# A nanobody interface on a dinitrogenase iron-molybdenum cofactor protein

A loop glutamate marked one edge of the site, where it formed a salt bridge with an arginine of the starting nanobody. The target was a dinitrogenase iron-molybdenum cofactor protein from Clostridiaceae, or possibly one domain of it. All structures and outcomes described here were computed rather than measured, and may not reflect real binding.

Target sequence: MRIAVAVTGDIISDHFGHCENYQVFELENGEIIKEENHKNPGHAPGITPPIFVAGLNVEAAIGGTVGQGAVDVMKEAGVDVILGVSGDPRTAAKDYAAGKLSTDADAIKKCGNC

Starting nanobody: QVQLVETGGGLVQTGGSLRLSCKASGRTDSIRFVGWFRQAPGKERDFVAKIFWITGRTTYADSVKGRFTISRDNASNMVYLLMNNLKPEDTAVYYCAAVAVLADPYGNLYIGTYWGQGTQVTVSS

Structure prediction before any mutation:
Amino acid sequence: MRIAVAVTGDIISDHFGHCENYQVFELENGEIIKEENHKNPGHAPGITPPIFVAGLNVEAAIGGTVGQGAVDVMKEAGVDVILGVSGDPRTAAKDYAAGKLSTDADAIKKCGNC
Amino acid sequence: QVQLVETGGGLVQTGGSLRLSCKASGRTDSIRFVGWFRQAPGKERDFVAKIFWITGRTTYADSVKGRFTISRDNASNMVYLLMNNLKPEDTAVYYCAAVAVLADPYGNLYIGTYWGQGTQVTVSS
Repeated sequence: MRIAVAVTGDIISDHFGHCENYQVFELENGEIIKEENHKNPGHAPGITPPIFVAGLNVEAAIGGTVGQGAVDVMKEAGVDVILGVSGDPRTAAKDYAAGKLSTDADAIKKCGNC
Repeated sequence: QVQLVETGGGLVQTGGSLRLSCKASGRTDSIRFVGWFRQAPGKERDFVAKIFWITGRTTYADSVKGRFTISRDNASNMVYLLMNNLKPEDTAVYYCAAVAVLADPYGNLYIGTYWGQGTQVTVSS
């Protein structure tokens, strides 16, 4: 299981698209077996954070808030989008793998450019 | 960019089994996942199962869990749907689809979704 977490300053970013890095955790039997760090490319012509995350071969993406357009892009690529999450990235990845984490509907924003 | 061809459809009795095949060709190195979808006459196209290309993890619709198995052959770019304990309500045209993350000549990333032409599955009483 591969899970991306939006990270700023070693904690889960409150803004999915404006984080410093996307950390990817690979889990087996509820344990993290591999960690990758991917610098956020930002918003640029031809590259957007949701498309970048979709290209990381992850099954889920975790963060604070993001616009619906970004949710739609990631869902099209088969990525489960979990919002409204804060705190430690590794704990969140483990909680998702254990089925303890679900989307907070209030964290979704209507923003085409978020 | 990605081409998909389904085979293995046919007529089968209730309780029977059938295996569908999907051959992927072209830019298969860019595939995120392959899924099976089905469309019964007069109904919308419904999700059946998907397999992630790199990890091999699978997801199933509730209506097929425990009866259907999606798999991938590592060597051949083949995706299979093994359908056991078939019911009349499984009667549909079955489509495979691939979702890929691709780059254009300028390096811009985009999502491509590619469909096969479908294969008929008919389950008789």

Numbering ran sequentially along each chain, without an antibody scheme. Initially, the binder's CDR2 met that glutamate, E59, along with target M1, R2 and N57. CDR1 reached the loops around target N57 and G78, while CDR3 covered target G46 and helical residues including I51, A54 and V73. Each mutant was built from, and compared with, the best design so far, termed the incumbent. All mutated positions belong to the binder.

## CDR3 at the target helices

Applied to the starting binder, I to A at position 111 was predicted to be highly detrimental to binding. The isoleucine had packed against target I51, V73 and E76, and the mutant could not be placed reliably. In this background, a methyl group was probably too small to replace that packing.

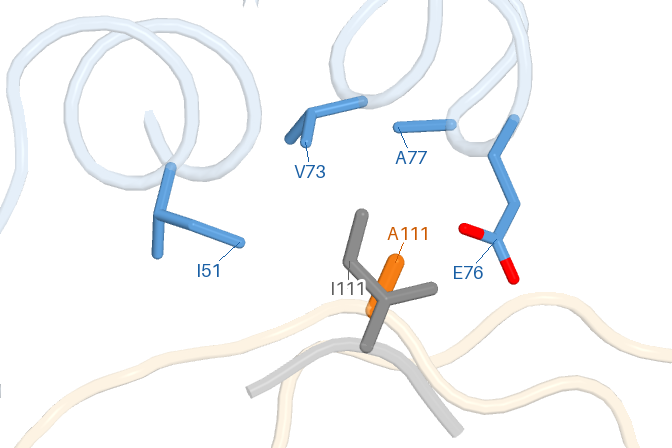
I to A at position 111, overlaid on the incumbent's pose near target I51, V73 and E76, with the old side chain gray, the new one orange and target residues blue. Each close-up shows one of several predicted models, with close polar atoms joined by dashes; the discussion ignores those that don't recur across predictions.

## CDR1 and the surrounding loops

Against the incumbent, R to N at position 32 was predicted to leave binding about the same. The arginine had hydrogen-bonded to target N57 and the backbone of A54 and V58, whereas the shorter asparagine bonded to the backbone of A77. Binder T55 gained a hydrogen bond to target E59, and binder V99 packed on target A77. These gains may have offset the losses, and the mutation was not retained.

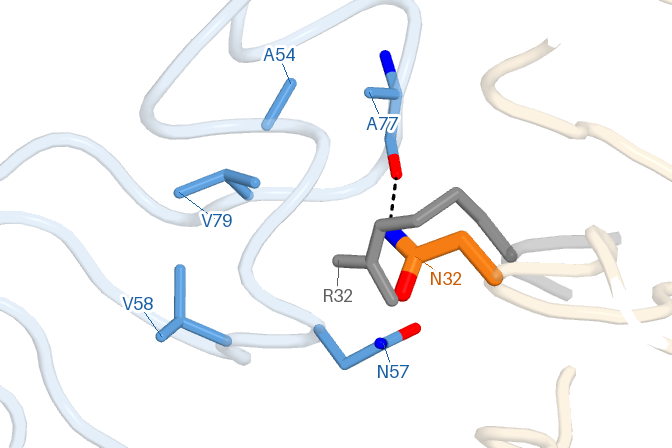
R to N at position 32, with target A54, N57, V58 and A77.

The next mutant combined R to N at position 32, F to Y at 33, I to F at 54 and A to I at 103. The predicted outcome was essentially no change. Binder N32 again bonded to the backbone of target A77. The tyrosine kept the packing on target A77 and G78, the phenylalanine kept that on N57, and position 103 still made no steady contact. The starting design remained the incumbent.

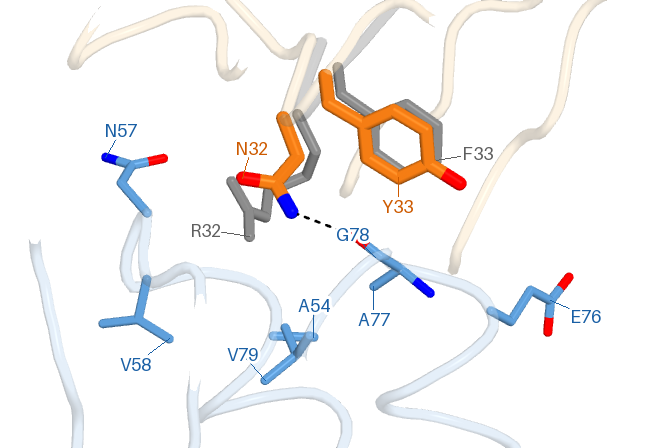
R to N at position 32 and F to Y at 33, with target N57, A77 and G78.

As a result of R to D at position 32, K to G at 50, I to L at 54 and Y to Q at 110, predicted affinity fell sharply. No dependable pose emerged. Binder K50 and Y110 had only grazed the target, while R32 and I54 had both engaged target N57. Aspartate cannot donate hydrogen bonds to backbone carbonyls as arginine and asparagine can, which may have contributed, although no mutation was isolated.

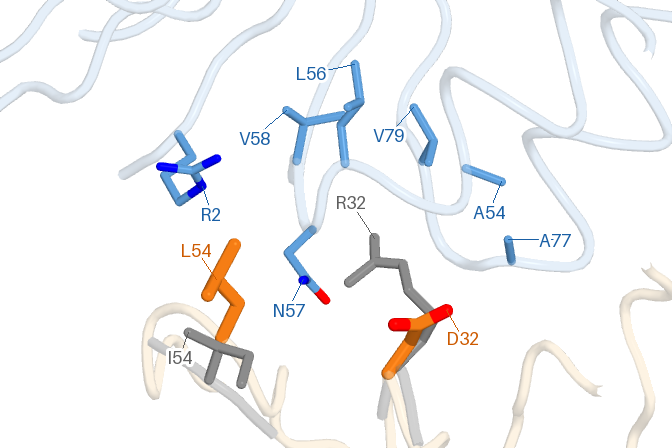
R to D at position 32 and I to L at 54, overlaid on the incumbent's pose near target A54, N57 and V58.

Together, R to N at position 32, F to Y at 52, V to P at 99 and G to N at 112 were predicted to benefit binding. Binder N32 bonded to the backbone of target A77, and Y52 packed on target E59 as the phenylalanine had. The proline packed on target A77, which the valine had only brushed, while N112 made no steady contact. Binder I111 also reached target A77, and the backbone of binder I31 bonded to target N57. Since the asparagine at 32 had been neutral alone, the gain probably required at least one other mutation. This mutant became the incumbent.

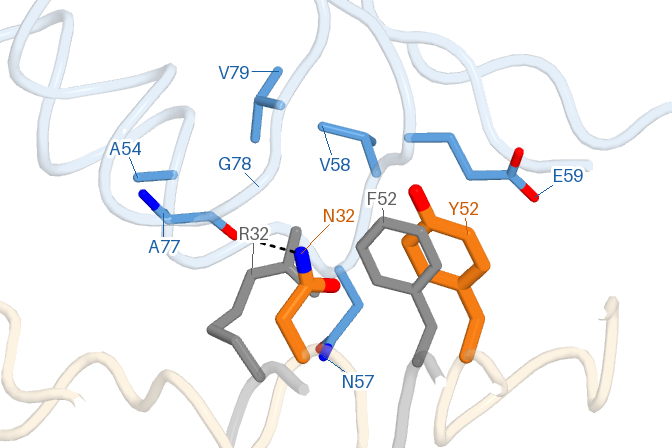
R to N at position 32 and F to Y at 52, with target N57, E59 and A77.

## Across the three CDRs

The combination of N to L at position 32, Y to W at 52, T to S at 55 and I to Y at 111 was predicted to give a much poorer binder. The model found no convincing placement. Leucine could not reproduce the hydrogen bond to target A77, serine lacked the methyl of the threonine that had packed on target R2, and larger rings were introduced beside target E59 and I51. Any of these could have been responsible.

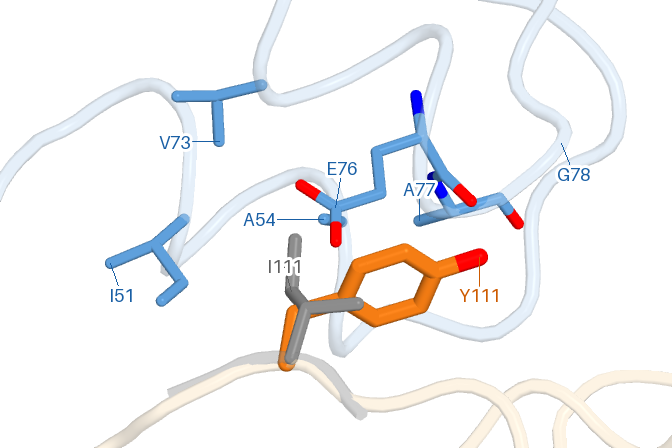
I to Y at position 111, overlaid on the incumbent's pose near target I51, E76 and A77.

A single mutation followed, V to K at position 101, and the computed outcome was a steep decline. The valine had rested on target A54 and G55, and the mutant's binding mode was uncertain. That flat helical surface offers no counter-charge and probably suited a compact nonpolar group better than a long, charged one.

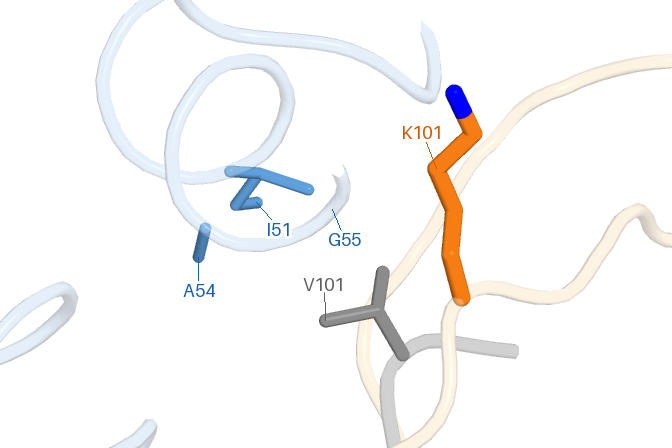
V to K at position 101, with target I51, A54 and G55.

With N to H at position 32, expected affinity decreased greatly. The asparagine had bonded to the backbone of target A77, but the histidine mutant had no trustworthy pose. Because both arginine and asparagine had been accommodated, size alone was an unlikely cause. The rigid ring may have been unable to direct its donor toward the backbone.

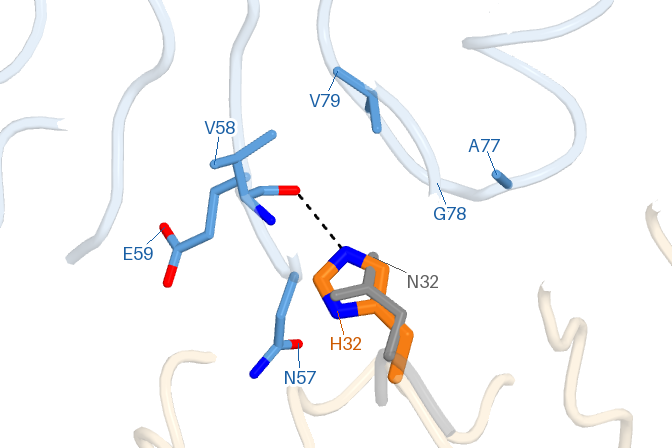
N to H at position 32, with target V58, A77 and G78.

Applied jointly, F to Y at position 33, Y to H at 52, V to I at 101 and G to R at 107 were predicted to be strongly detrimental. The original residues had, respectively, packed on target G78, packed on E59, covered A54 and G55, and skimmed G46. No reliable complex was obtained, and the loss could not be assigned to one mutation.

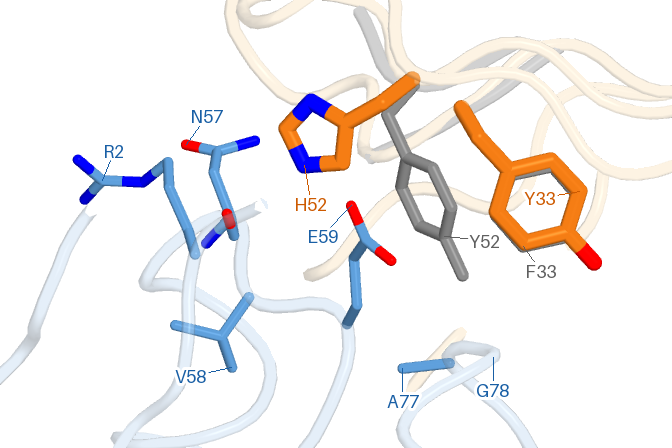
F to Y at position 33 and Y to H at 52, overlaid on the incumbent's pose near target E59 and G78.

## CDR3 beside target E76 and A77

Against the incumbent, I to A at position 111 was predicted to give a much better binder, and it was carried forward. The alanine kept the packing on target E76 and A77 but gave up I51, which binder V101 now contacted. Binder N32 gained a hydrogen bond to the backbone of target G78, and P99 packed on the same glycine. The smaller side chain may have let the loops settle closer. The same mutation had been highly detrimental in the starting design, so its effect evidently depended on the intervening changes.

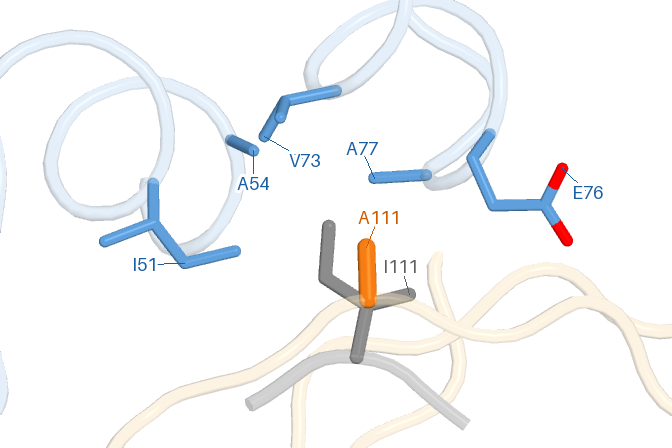
I to A at position 111, with target I51, E76 and A77.

## CDR2 and CDR1 at the target loops

Position 52 was then returned from Y to F, and the predicted outcome was a large decline. The tyrosine had packed on target E59, and the revertant could not be positioned with confidence. Its hydroxyl therefore appeared important in this background, although phenylalanine had served in the starting design. No hydrogen bond from it to the target was seen that would explain the difference.

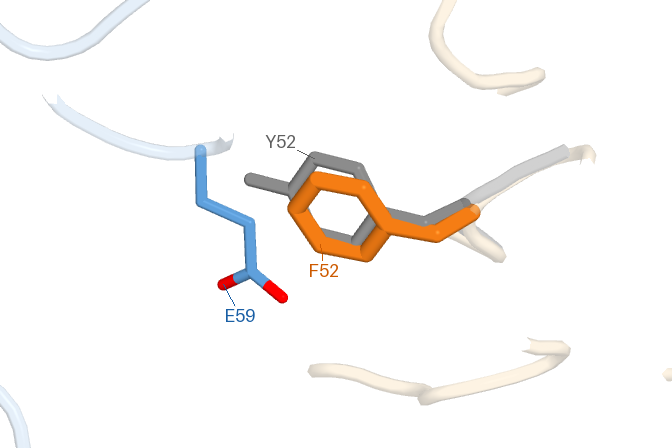
Y to F at position 52, overlaid on the incumbent's pose beside target E59.

As a result of I to H at position 31, modelled affinity dropped substantially. Both side chains made only glancing contact with target N57, so the contacts did not account for the loss. An effect on the shape of CDR1 was possible.

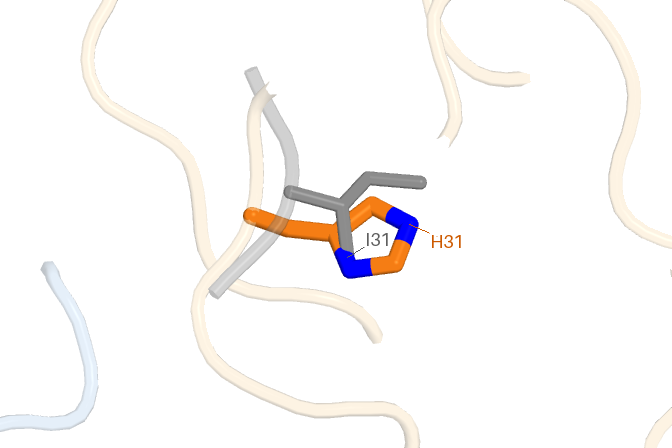
I to H at position 31, with no target residue close enough to be drawn.

On its own, F to Y at position 33 was predicted to be beneficial, and this mutant became the incumbent. Both rings packed on target G78, whose lack of a side chain leaves the backbone open to a flat aromatic group. The unchanged contact did not reveal why the hydroxyl helped. This mutation had shown no net benefit within the earlier combinations.

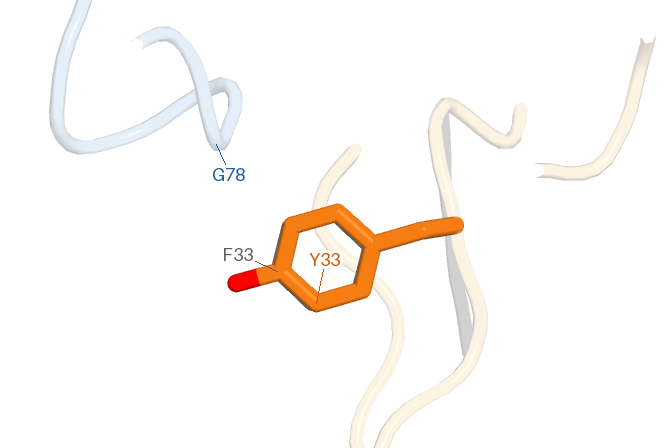
F to Y at position 33, beside target G78.

## Target E59 and the helical face

Introducing Y to W at position 52, V to I at 101, A to F at 111 and N to T at 112 was predicted to leave a far poorer binder. Its pose was unresolved. Larger groups replaced the residues lying on target E59, on I51, A54 and G55, and on E76 and A77, whereas binder N112 had scarcely met the target. Crowding was a plausible cause, though no position was isolated.

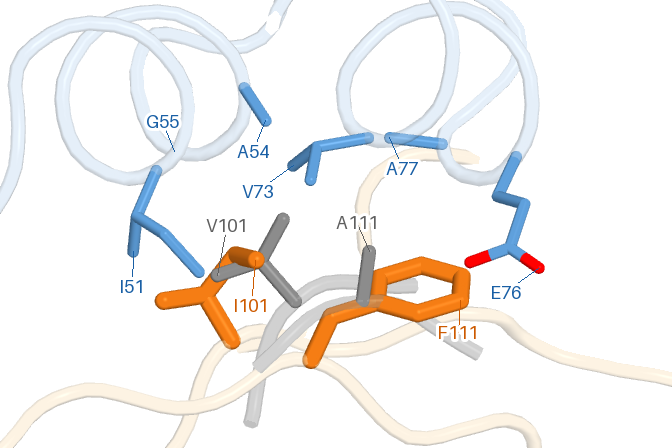
A to F at position 111 and V to I at 101, with target I51, A54, E76 and A77.

The next mutation was Y to G at position 52, and the expected outcome was a severe decline. Glycine removed the entire ring that had lain against target E59, and no credible pose remained. Lost packing and a more flexible CDR2 may both have contributed.

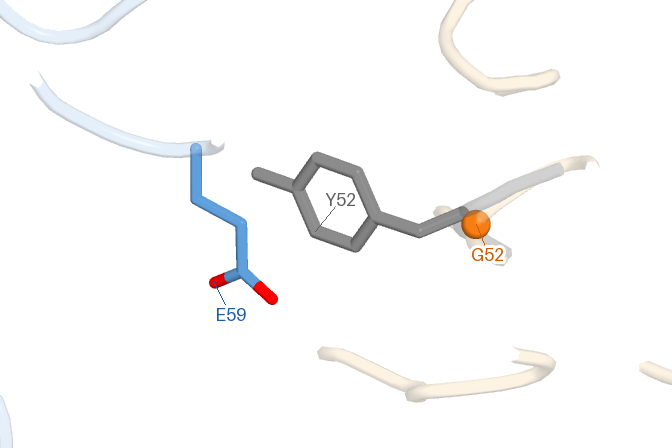
Y to G at position 52, overlaid on the incumbent's pose beside target E59.

Following Y to F at position 52, I to L at 54, P to V at 99 and A to L at 111, computed affinity decreased sharply. The replaced residues had packed on target E59, N57 and the stretch from E76 to G78, and the mutant had no well-defined placement. The mutation at 52 had been very damaging alone and may have sufficed here.

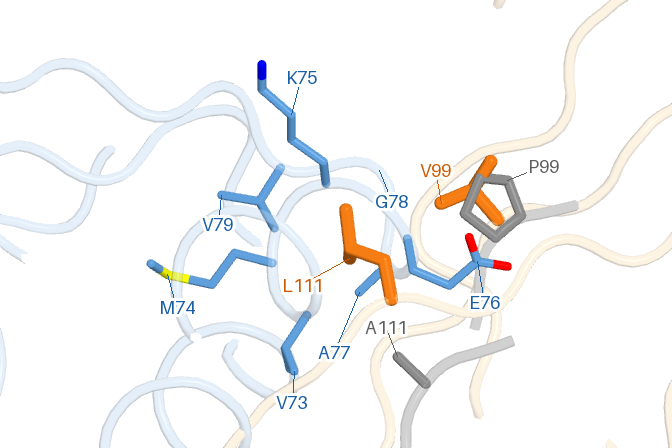
A to L at position 111 and P to V at 99, overlaid on the incumbent's pose near target E76, A77 and G78.

In combination, I to N at position 31, Y to H at 33, Y to F at 52 and A to E at 111 were predicted to be very harmful to binding. The complex could not be modelled reliably. The mutant again lacked the hydroxyl at 52, altered the ring that had covered target G78, and replaced the alanine beside target E76 with a potentially repulsive carboxylate. These effects could not be separated from each other or from the change at 31.

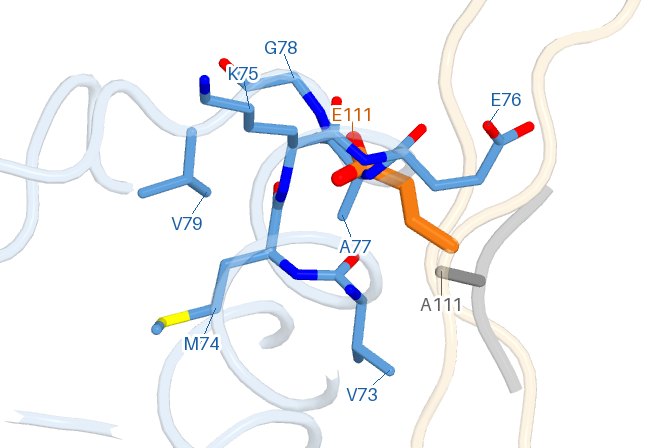
A to E at position 111, overlaid on the incumbent's pose near target E76 and A77.

## The complete interface

The best design was the last incumbent, which differed from the start by carrying N32, Y33, Y52, P99, A111 and N112. It was predicted to bind far better than the starting nanobody, and its interface was modelled with confidence.

Final sequence: QVQLVETGGGLVQTGGSLRLSCKASGRTDSINYVGWFRQAPGKERDFVAKIYWITGRTTYADSVKGRFTISRDNASNMVYLLMNNLKPEDTAVYYCAAPAVLADPYGNLYANTYWGQGTQVTVSS

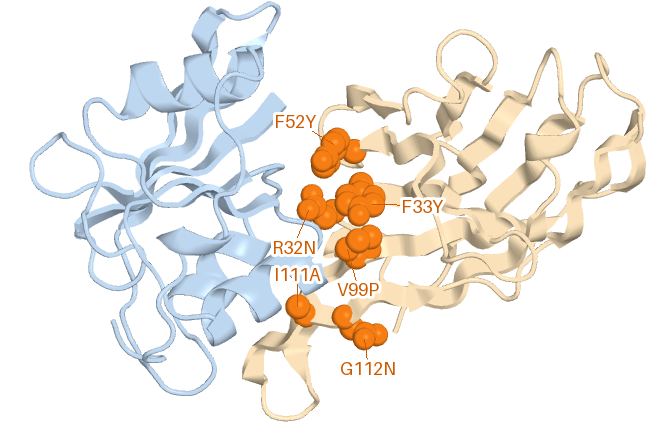
The final complex, with the target pale blue, the binder pale orange and side chains differing from the start shown as orange spheres.

The predictions favored a close fit along target E76 to G78. There the binder presented a small amide at 32, bonded to the backbone of target V58, A77 and G78, with tyrosine at 33, proline at 99 and alanine at 111. Binder T113 added hydrogen bonds to target E76. At target E59, the preferred arrangement was tyrosine at 52 beside the salt bridge from binder R57, flanked by binder I54 on target N57 and binder T55 on target R2. The helical face of target I51, A54 and G55 suited a compact nonpolar valine at 101, while binder L109 packed on target I47 and I51 and made a backbone hydrogen bond to G46. Several of these contacts, including those of binder R57, L109 and T113, were never tested by mutation.

The predictions disfavored histidine at 31 or 32, lysine at 101, and phenylalanine or glycine in place of the tyrosine at 52. Bulky or acidic replacements at 111 appeared only in combinations that fared poorly, so the evidence against them was weaker. Alanine there was favored only after the mutations at 32, 52, 99 and 112 were in place, and should not be expected to help without them.